Researcher: The target is uS8, a protein of the small ribosomal subunit. Its sequence is: MPVTDPIADMFTRIRNATRVHAPAVEMPASKQKVAIAELLRNEGFITSFETKDLGTPDQKMRIVLRYGSKGEQVIQGIKRASRPGLRVYRSAKKVPRIYGGLGIAIVSTSRGLMTDRQARTSQTGGEVMGYVW

The starting design is an 80-residue minibinder: NEIEEVEKERDEFQSTMEKILEILYILKKKYPGSLIVKALINLAFQIMFDTEDVFEVRLHKLREEWERRGLGPPPNSKLQ

Backbone model:
Amino acid sequence: MPVTDPIADMFTRIRNATRVHAPAVEMPASKQKVAIAELLRNEGFITSFETKDLGTPDQKMRIVLRYGSKGEQVIQGIKRASRPGLRVYRSAKKVPRIYGGLGIAIVSTSRGLMTDRQARTSQTGGEVMGYVW
Amino acid sequence: NEIEEVEKERDEFQSTMEKILEILYILKKKYPGSLIVKALINLAFQIMFDTEDVFEVRLHKLREEWERRGLGPPPNSKLQ
Repeated sequence: MPVTDPIADMFTRIRNATRVHAPAVEMPASKQKVAIAELLRNEGFITSFETKDLGTPDQKMRIVLRYGSKGEQVIQGIKRASRPGLRVYRSAKKVPRIYGGLGIAIVSTSRGLMTDRQARTSQTGGEVMGYVW
Repeated sequence: NEIEEVEKERDEFQSTMEKILEILYILKKKYPGSLIVKALINLAFQIMFDTEDVFEVRLHKLREEWERRGLGPPPNSKLQ
């Protein structure tokens, strides 16, 4: 598996697992992937996540996917935006506006990883990592 | 120039999509269990983000062409 875009790999694993209604998905851990998972949990897209063996080459994470009471998918889609070879930066005013409760943009800023709303409120632009809805 | 024209087209598309999403947000609040509203929101996101990616690919190619022609740094290459 190429390691040129580990975040795209993460998004693909989440998307595939959601489509088949898997209860959880596993992947190699990284600081950036953990930050994305924390954001997804805080925004209600996943139930929880856990990590194992952090600080070692074998570090892993497991994301518990969230479904509604009748099994409906909470994550409808997840898409990579900025990627190696085609980086996407936006000023705070140019980050796409995604209304709360519909979805989020994940923005990597000098102040950390945040949602489109948080980036706009903080007046901080950054690299648009992707979208979840 | 062509880069600025495509950037304007992208910004207009984004503005229009944000207005559509605002309407869909209102409908979601009015009809929170509607499968039709949920499907429309998903379709709108798919269109918005796929189209935005098309714009970014187009701009990337235009900026590479600008640099290949030796015209200096492309206009607006870092700020949006």

What is the site like?

Modeller: It consists mostly of strands and loops. The binder's first helix lies along the target from Lys94 to Leu102, while its second crosses target Trp133, Tyr131, Lys79, Arg83 and Arg90. All structures and effects here are computed predictions, with no binding measurements behind them.

Researcher: What does lysine in place of binder Asp11 do?

Modeller: Asp11, in the first helix, forms a salt bridge with target Lys94. The mutant is a far poorer predicted binder. It has no reliable placement on the target, probably because attraction gives way to repulsion.

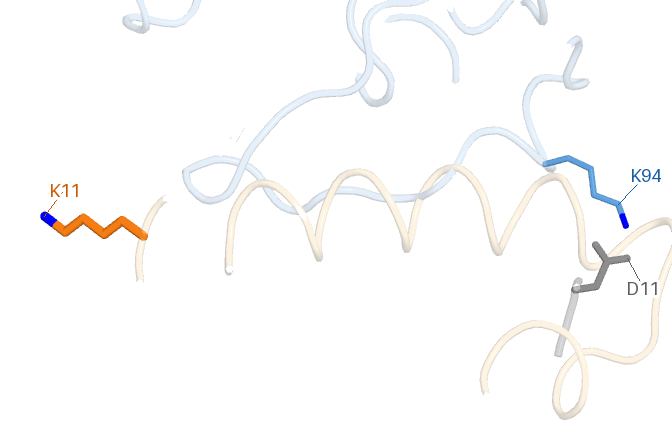
Lysine (orange) in place of Asp11 (gray), overlaid on the earlier pose beside target Lys94 (blue). Throughout, dashed lines are the polar contacts of just the one model drawn; the text goes by what most predictions agree on, which may be fewer bonds.

Researcher: And tyrosine in place of Phe45?

Modeller: This second-helix ring rests against target Ile98, Leu102 and Trp133. The modelled interface deteriorates. Tyrosine keeps those partners, but binder Leu21 loses target Leu102, and binder Lys28 loses its hydrogen bond to target Gly101. The added hydroxyl may fit this nonpolar patch poorly.

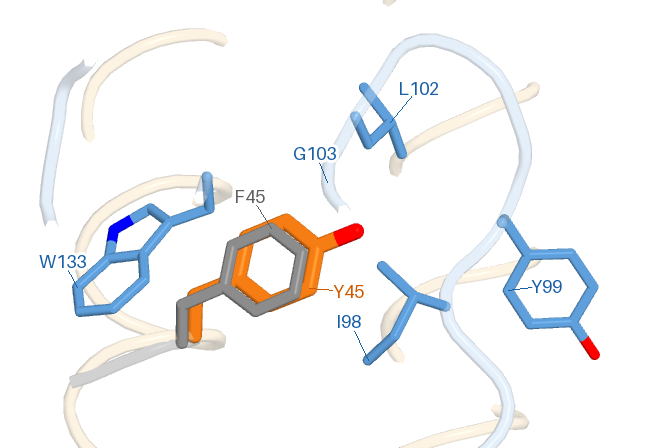
Tyrosine in place of Phe45, with target Ile98, Leu102 and Trp133.

Researcher: Leucine in place of Ile41?

Modeller: Ile41, a turn earlier, touches target Leu102. Predicted binding is reduced. Leucine still reaches it, but binder Leu21 loses target Tyr99 and Leu102, so the different branching may displace the first helix.

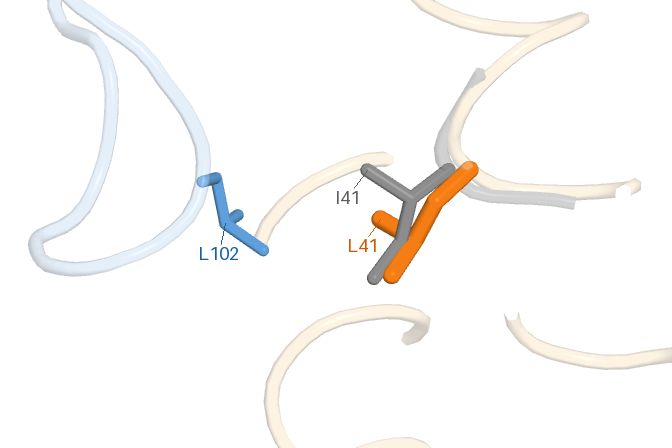
Leucine in place of Ile41, beside target Leu102.

Researcher: What about methionine in place of Phe45?

Modeller: That removes the ring lying against target Ile98, Leu102 and Trp133. The modelled interface improves greatly, making this the best design so far. Methionine touches Leu102 and Trp133, and binder Val57 gains target Leu86. A flexible hydrophobic chain probably lets the helix settle better.

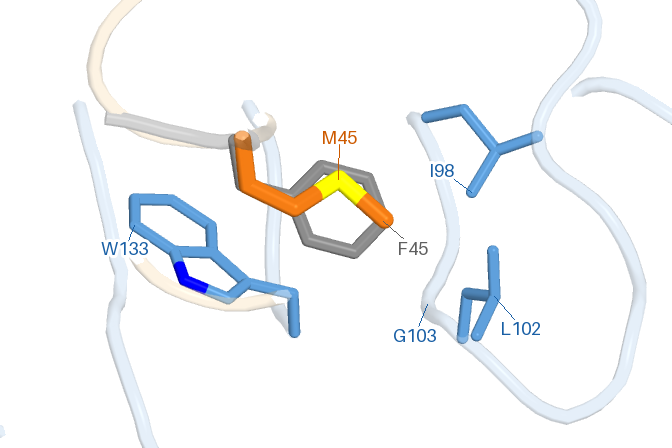
Methionine in place of Phe45, with target Ile98, Leu102 and Trp133.

Researcher: With Met45 carried forward, what does aspartate in place of Glu22 do?

Modeller: Glu22, in the first helix, leans on target Tyr99. The mutation is expected to hurt. Aspartate adds a hydrogen bond to Tyr99, but binder Leu21 loses that ring, perhaps the more valuable contact.

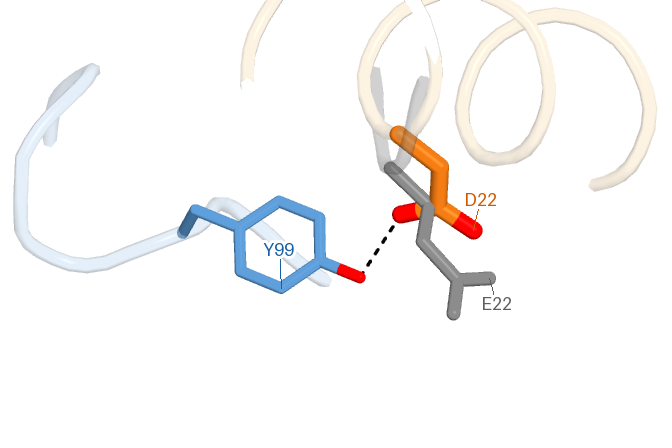
Aspartate in place of Glu22, beside target Tyr99.

Researcher: Glycine in place of Glu56?

Modeller: From the second helix, Glu56 touches target Val88 and pairs with Arg90. Predicted binding is sharply reduced. Glycine only grazes target Leu86, which binder Val57 no longer reaches. The missing salt bridge and a floppier helix could both contribute.

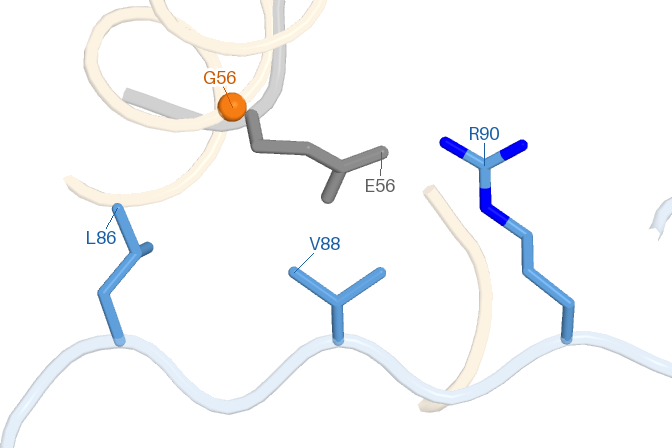
Glycine in place of Glu56, with target Leu86, Val88 and Arg90.

Researcher: How about glutamate in place of Phe49?

Modeller: Phe49, midway along the second helix, covers target Lys79, Ile98, Tyr131 and Trp133. This is expected to reduce affinity greatly. No dependable bound arrangement emerges, likely because burying a charge against this largely nonpolar surface is costly.

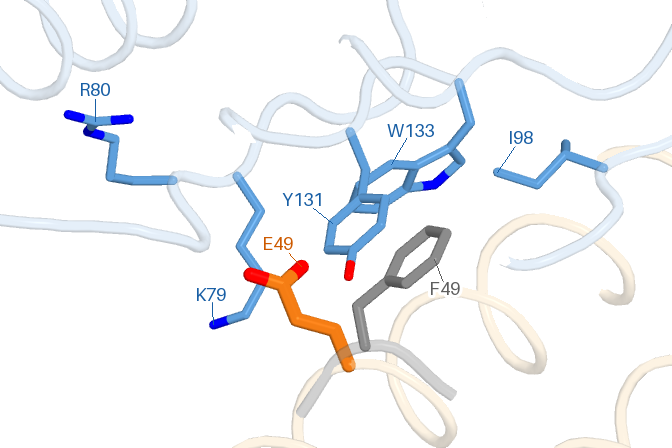
Glutamate in place of Phe49, overlaid on the earlier pose with target Lys79, Ile98, Tyr131 and Trp133.

Researcher: And tryptophan in place of Glu56?

Modeller: The glutamate's partners are again target Val88 and Arg90. The modelled interface deteriorates badly. Tryptophan lies against target Arg83, Pro84 and Leu86 instead, and binder Asp11 loses its bridge to target Lys94. Taken with glycine, this suggests the negative charge matters here.

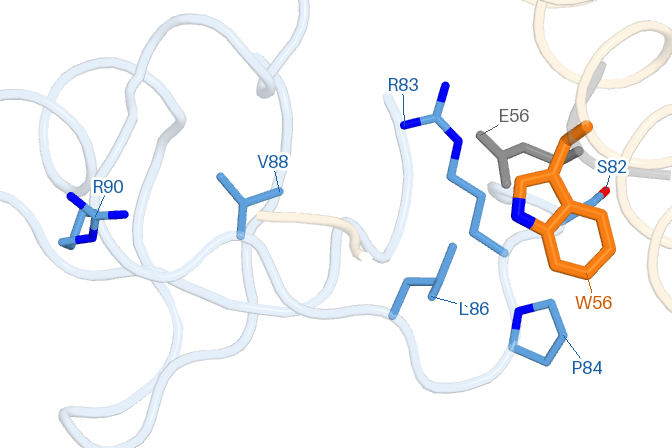
Tryptophan in place of Glu56, with target Arg83, Pro84, Leu86 and Arg90.

Researcher: What about valine in place of Phe49, together with aspartate in place of Lys78?

Modeller: Phe49 covers the patch around target Tyr131, while Lys78, in the binder's tail loop, touches target Tyr89. This mutant is a better predicted binder and becomes the best design so far. Val49 keeps target Lys79, Tyr131 and Trp133, leaving Ile98 to binder Met45 and Met48. Asp78 forms salt bridges with target Arg90 and Lys94, and binder Ser77 hydrogen-bonds to that lysine. Repacking, charge pairing or both may be responsible.

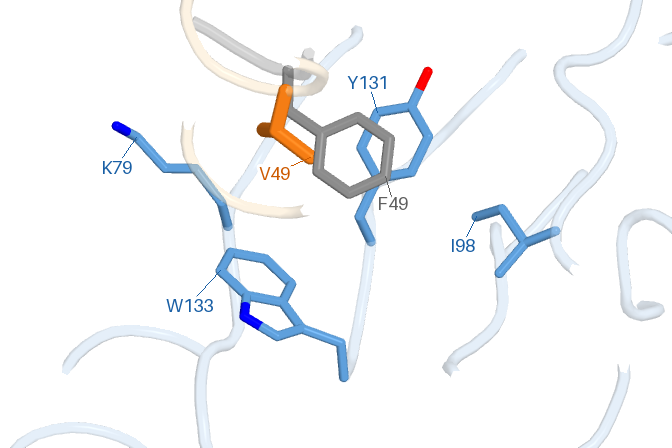
Valine in place of Phe49, with target Lys79, Ile98, Tyr131 and Trp133.

Researcher: Keeping both, what happens with phenylalanine in place of both Ile41 and Asn42?

Modeller: Ile41 touches target Leu102, and Asn42 hydrogen-bonds to target Trp133. The pair is expected to hurt severely. Phe41 keeps Leu102 and Phe42 meets target Gln76 and Trp133, but the hydrogen bond goes, as do contacts from binder Leu21 and Lys28. The added bulk may prop the first helix away.

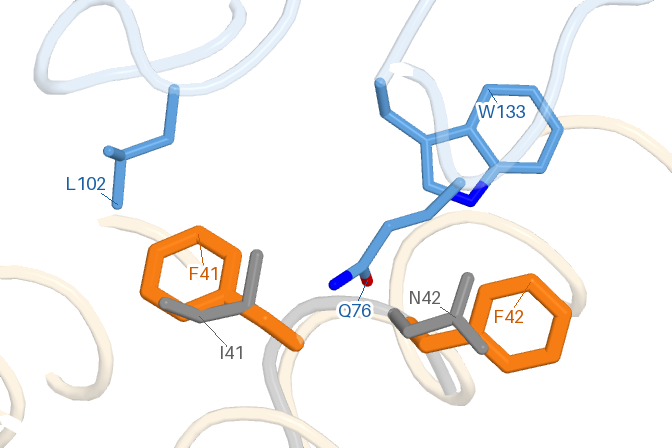
Phenylalanines in place of Ile41 and Asn42, with target Gln76, Leu102 and Trp133.

Researcher: Methionine in place of Val57?

Modeller: Val57, late in the second helix, touches target Leu86. Predicted binding is essentially unchanged, so valine stays. Methionine makes the same contact, apparently gaining nothing from its length.

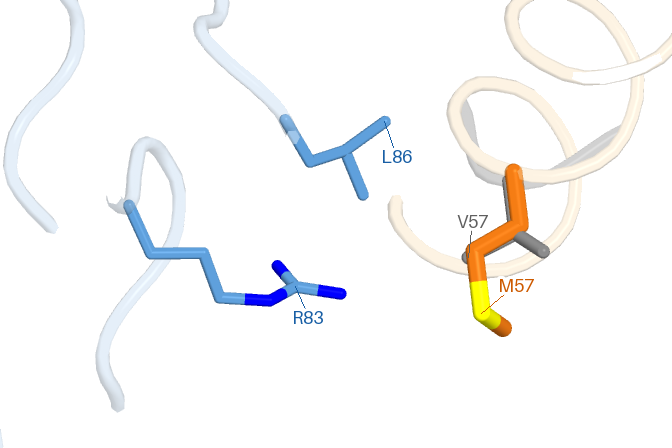
Methionine in place of Val57, with target Arg83 and Leu86.

Researcher: What of methionine in place of His60, plus threonine in place of Asp78?

Modeller: His60, in the second helix, touches target Leu86 and hydrogen-bonds to the Gly85 backbone; Asp78 bridges target Arg90 and Lys94. Together the mutations are expected to reduce affinity. Met60 keeps only Leu86, Thr78 finds no lasting partner, and binder Ser77 releases Lys94. Lost polar contacts at either position could explain it.

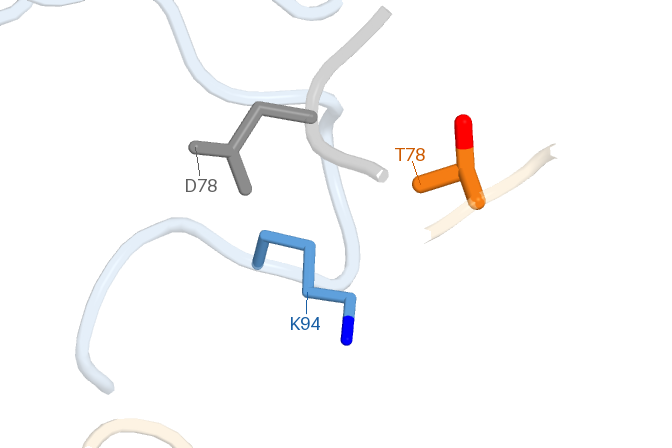
Threonine in place of Asp78 near target Lys94, with the earlier binder overlaid on the new pose.

Researcher: Valine in place of Gln46?

Modeller: This second-helix glutamine rests on target Trp133. The modelled interface holds steady, and Gln46 stays. Valine touches the same ring, suggesting the amide is dispensable.

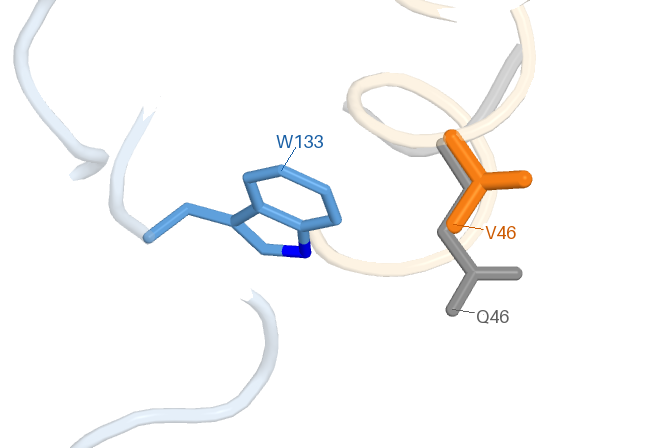
Valine in place of Gln46, beside target Trp133.

Researcher: And leucine in place of Glu22?

Modeller: Glu22 lies against target Tyr99. The mutation is expected neither to help nor to hurt, and is not kept. Leucine retains the contact, so compared with aspartate, nonpolar surface may matter more here than charge.

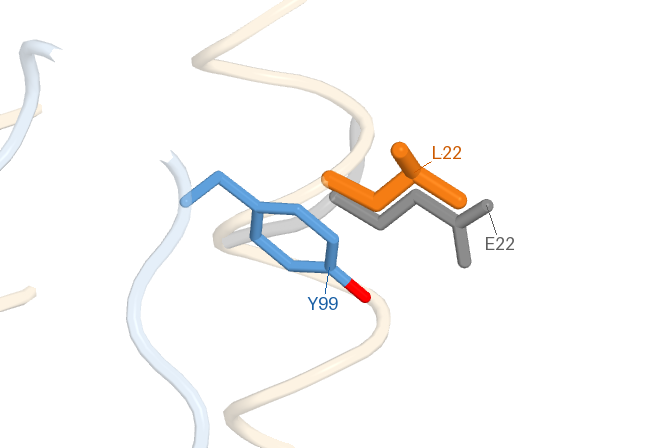
Leucine in place of Glu22, beside target Tyr99.

Researcher: Glutamate in place of Asp50?

Modeller: Asp50, in the second helix, pairs with target Lys79. Predicted binding is about the same, so aspartate remains. The salt bridge survives, apparently tolerating either length.

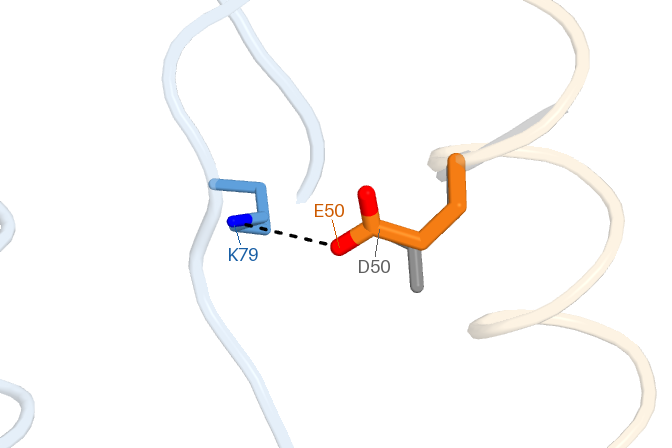
Glutamate in place of Asp50, beside target Lys79.

Researcher: How does glutamine in place of Asp78 fare?

Modeller: It removes the charge that pairs with target Arg90 and Lys94. The mutant is a comparable predicted binder, and Asp78 stays. Glutamine hydrogen-bonds to Arg90 and, backbone to backbone, to target Ser91, which may offset the lost bridges.

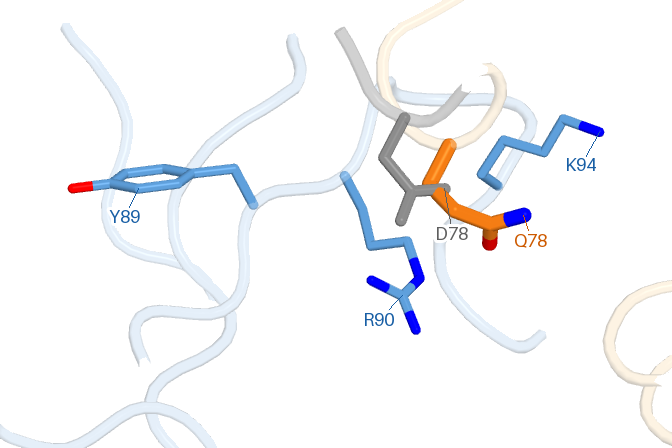
Glutamine in place of Asp78, with target Tyr89, Arg90 and Lys94.

Researcher: Valine in place of Ile41, with isoleucine in place of Met45?

Modeller: Ile41 touches target Leu102, and Met45 now touches target Ile98 and Trp133. Expected affinity hardly moves, and neither mutation is kept. Val41 holds Leu102, while Ile45 meets Leu102 and Trp133, so this aliphatic pair seems to fit similarly well.

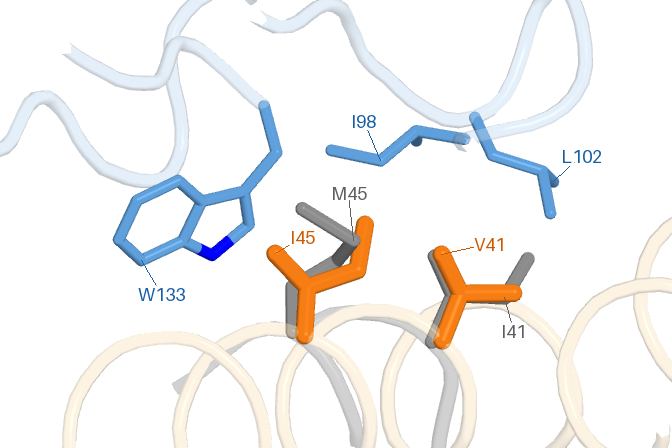
Valine in place of Ile41 and isoleucine in place of Met45, with target Ile98, Leu102 and Trp133.

Researcher: What about tyrosine in place of Arg10, plus valine in place of Gln46?

Modeller: Arg10, in the first helix, touches target Arg90 and sits near Lys94, despite their like charges; Gln46 touches target Trp133. The modelled interface deteriorates. The Arg90 and Trp133 contacts persist, but binder Gln14 and Glu18 lose their hydrogen bonds to the target backbone. Since Val46 alone is neutral, tyrosine is the likely cause, perhaps by shifting the first helix.

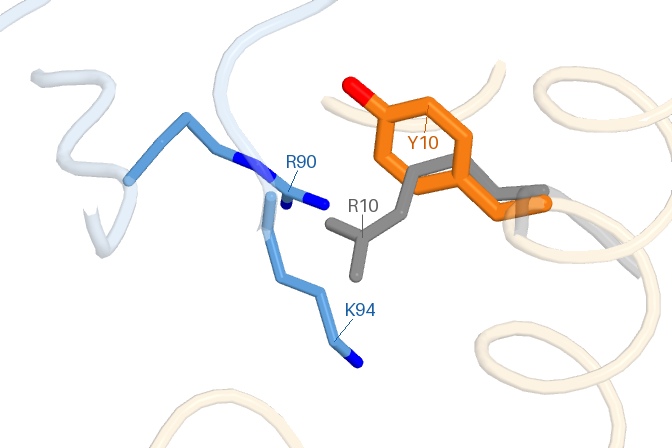
Tyrosine in place of Arg10, with target Arg90 and Lys94.

Researcher: And histidine in place of Asp53, with lysine in place of Ser77?

Modeller: Asp53, in the second helix, pairs with target Arg83, and the loop's Ser77 hydrogen-bonds to target Lys94. Predicted binding is little changed, and the pair is not kept. His53 hydrogen-bonds to and rests on Arg83, while Lys77 puts a like charge near Lys94. The contacts do not clearly explain this tolerance.

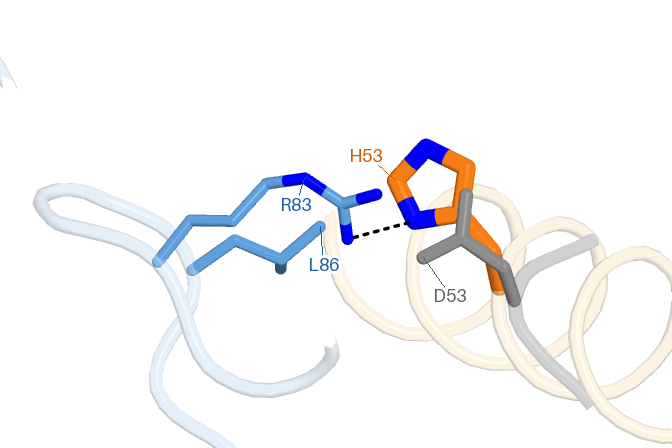
Histidine in place of Asp53, with target Arg83 and Leu86.

Researcher: Which design is best overall?

Modeller: The one carrying Met45, Val49 and Asp78, a far better predicted binder than the start, with a confidently modelled interface: NEIEEVEKERDEFQSTMEKILEILYILKKKYPGSLIVKALINLAMQIMVDTEDVFEVRLHKLREEWERRGLGPPPNSDLQ

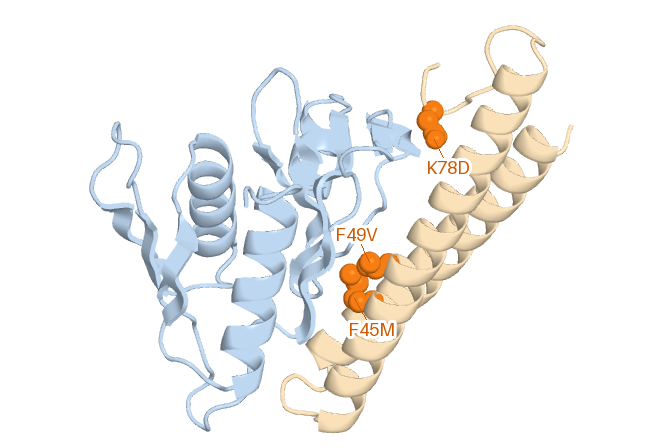
The final complex, with the target pale blue, the binder pale orange and side chains that differ from the start as orange spheres.

Researcher: So what does this target want from a binder?

Modeller: The predictions favor moderately sized hydrophobic side chains at binder positions 41, 45 and 49, facing target Ile98, Leu102, Tyr131 and Trp133. Methionine at 45 is the clearest gain, and a beta-branched residue suits 41. Around this core they favor acids at 11 and 56 for target Lys94 and Arg90, with aspartate or glutamine at 78. Positions 46, 50 and 57 allow some variation.

They disfavor charge reversal at 11, an acid at 49, glycine or tryptophan at 56, aromatic rings at 45 or at 41 and 42 together, tyrosine at 10 and aspartate at 22. Several poorer mutants keep their local contacts while losing those of the first helix, so the predictions also favor keeping binder Leu21 against target Tyr99 and Leu102, and binder Gln14, Glu18 and Lys28 hydrogen-bonded to the target backbone.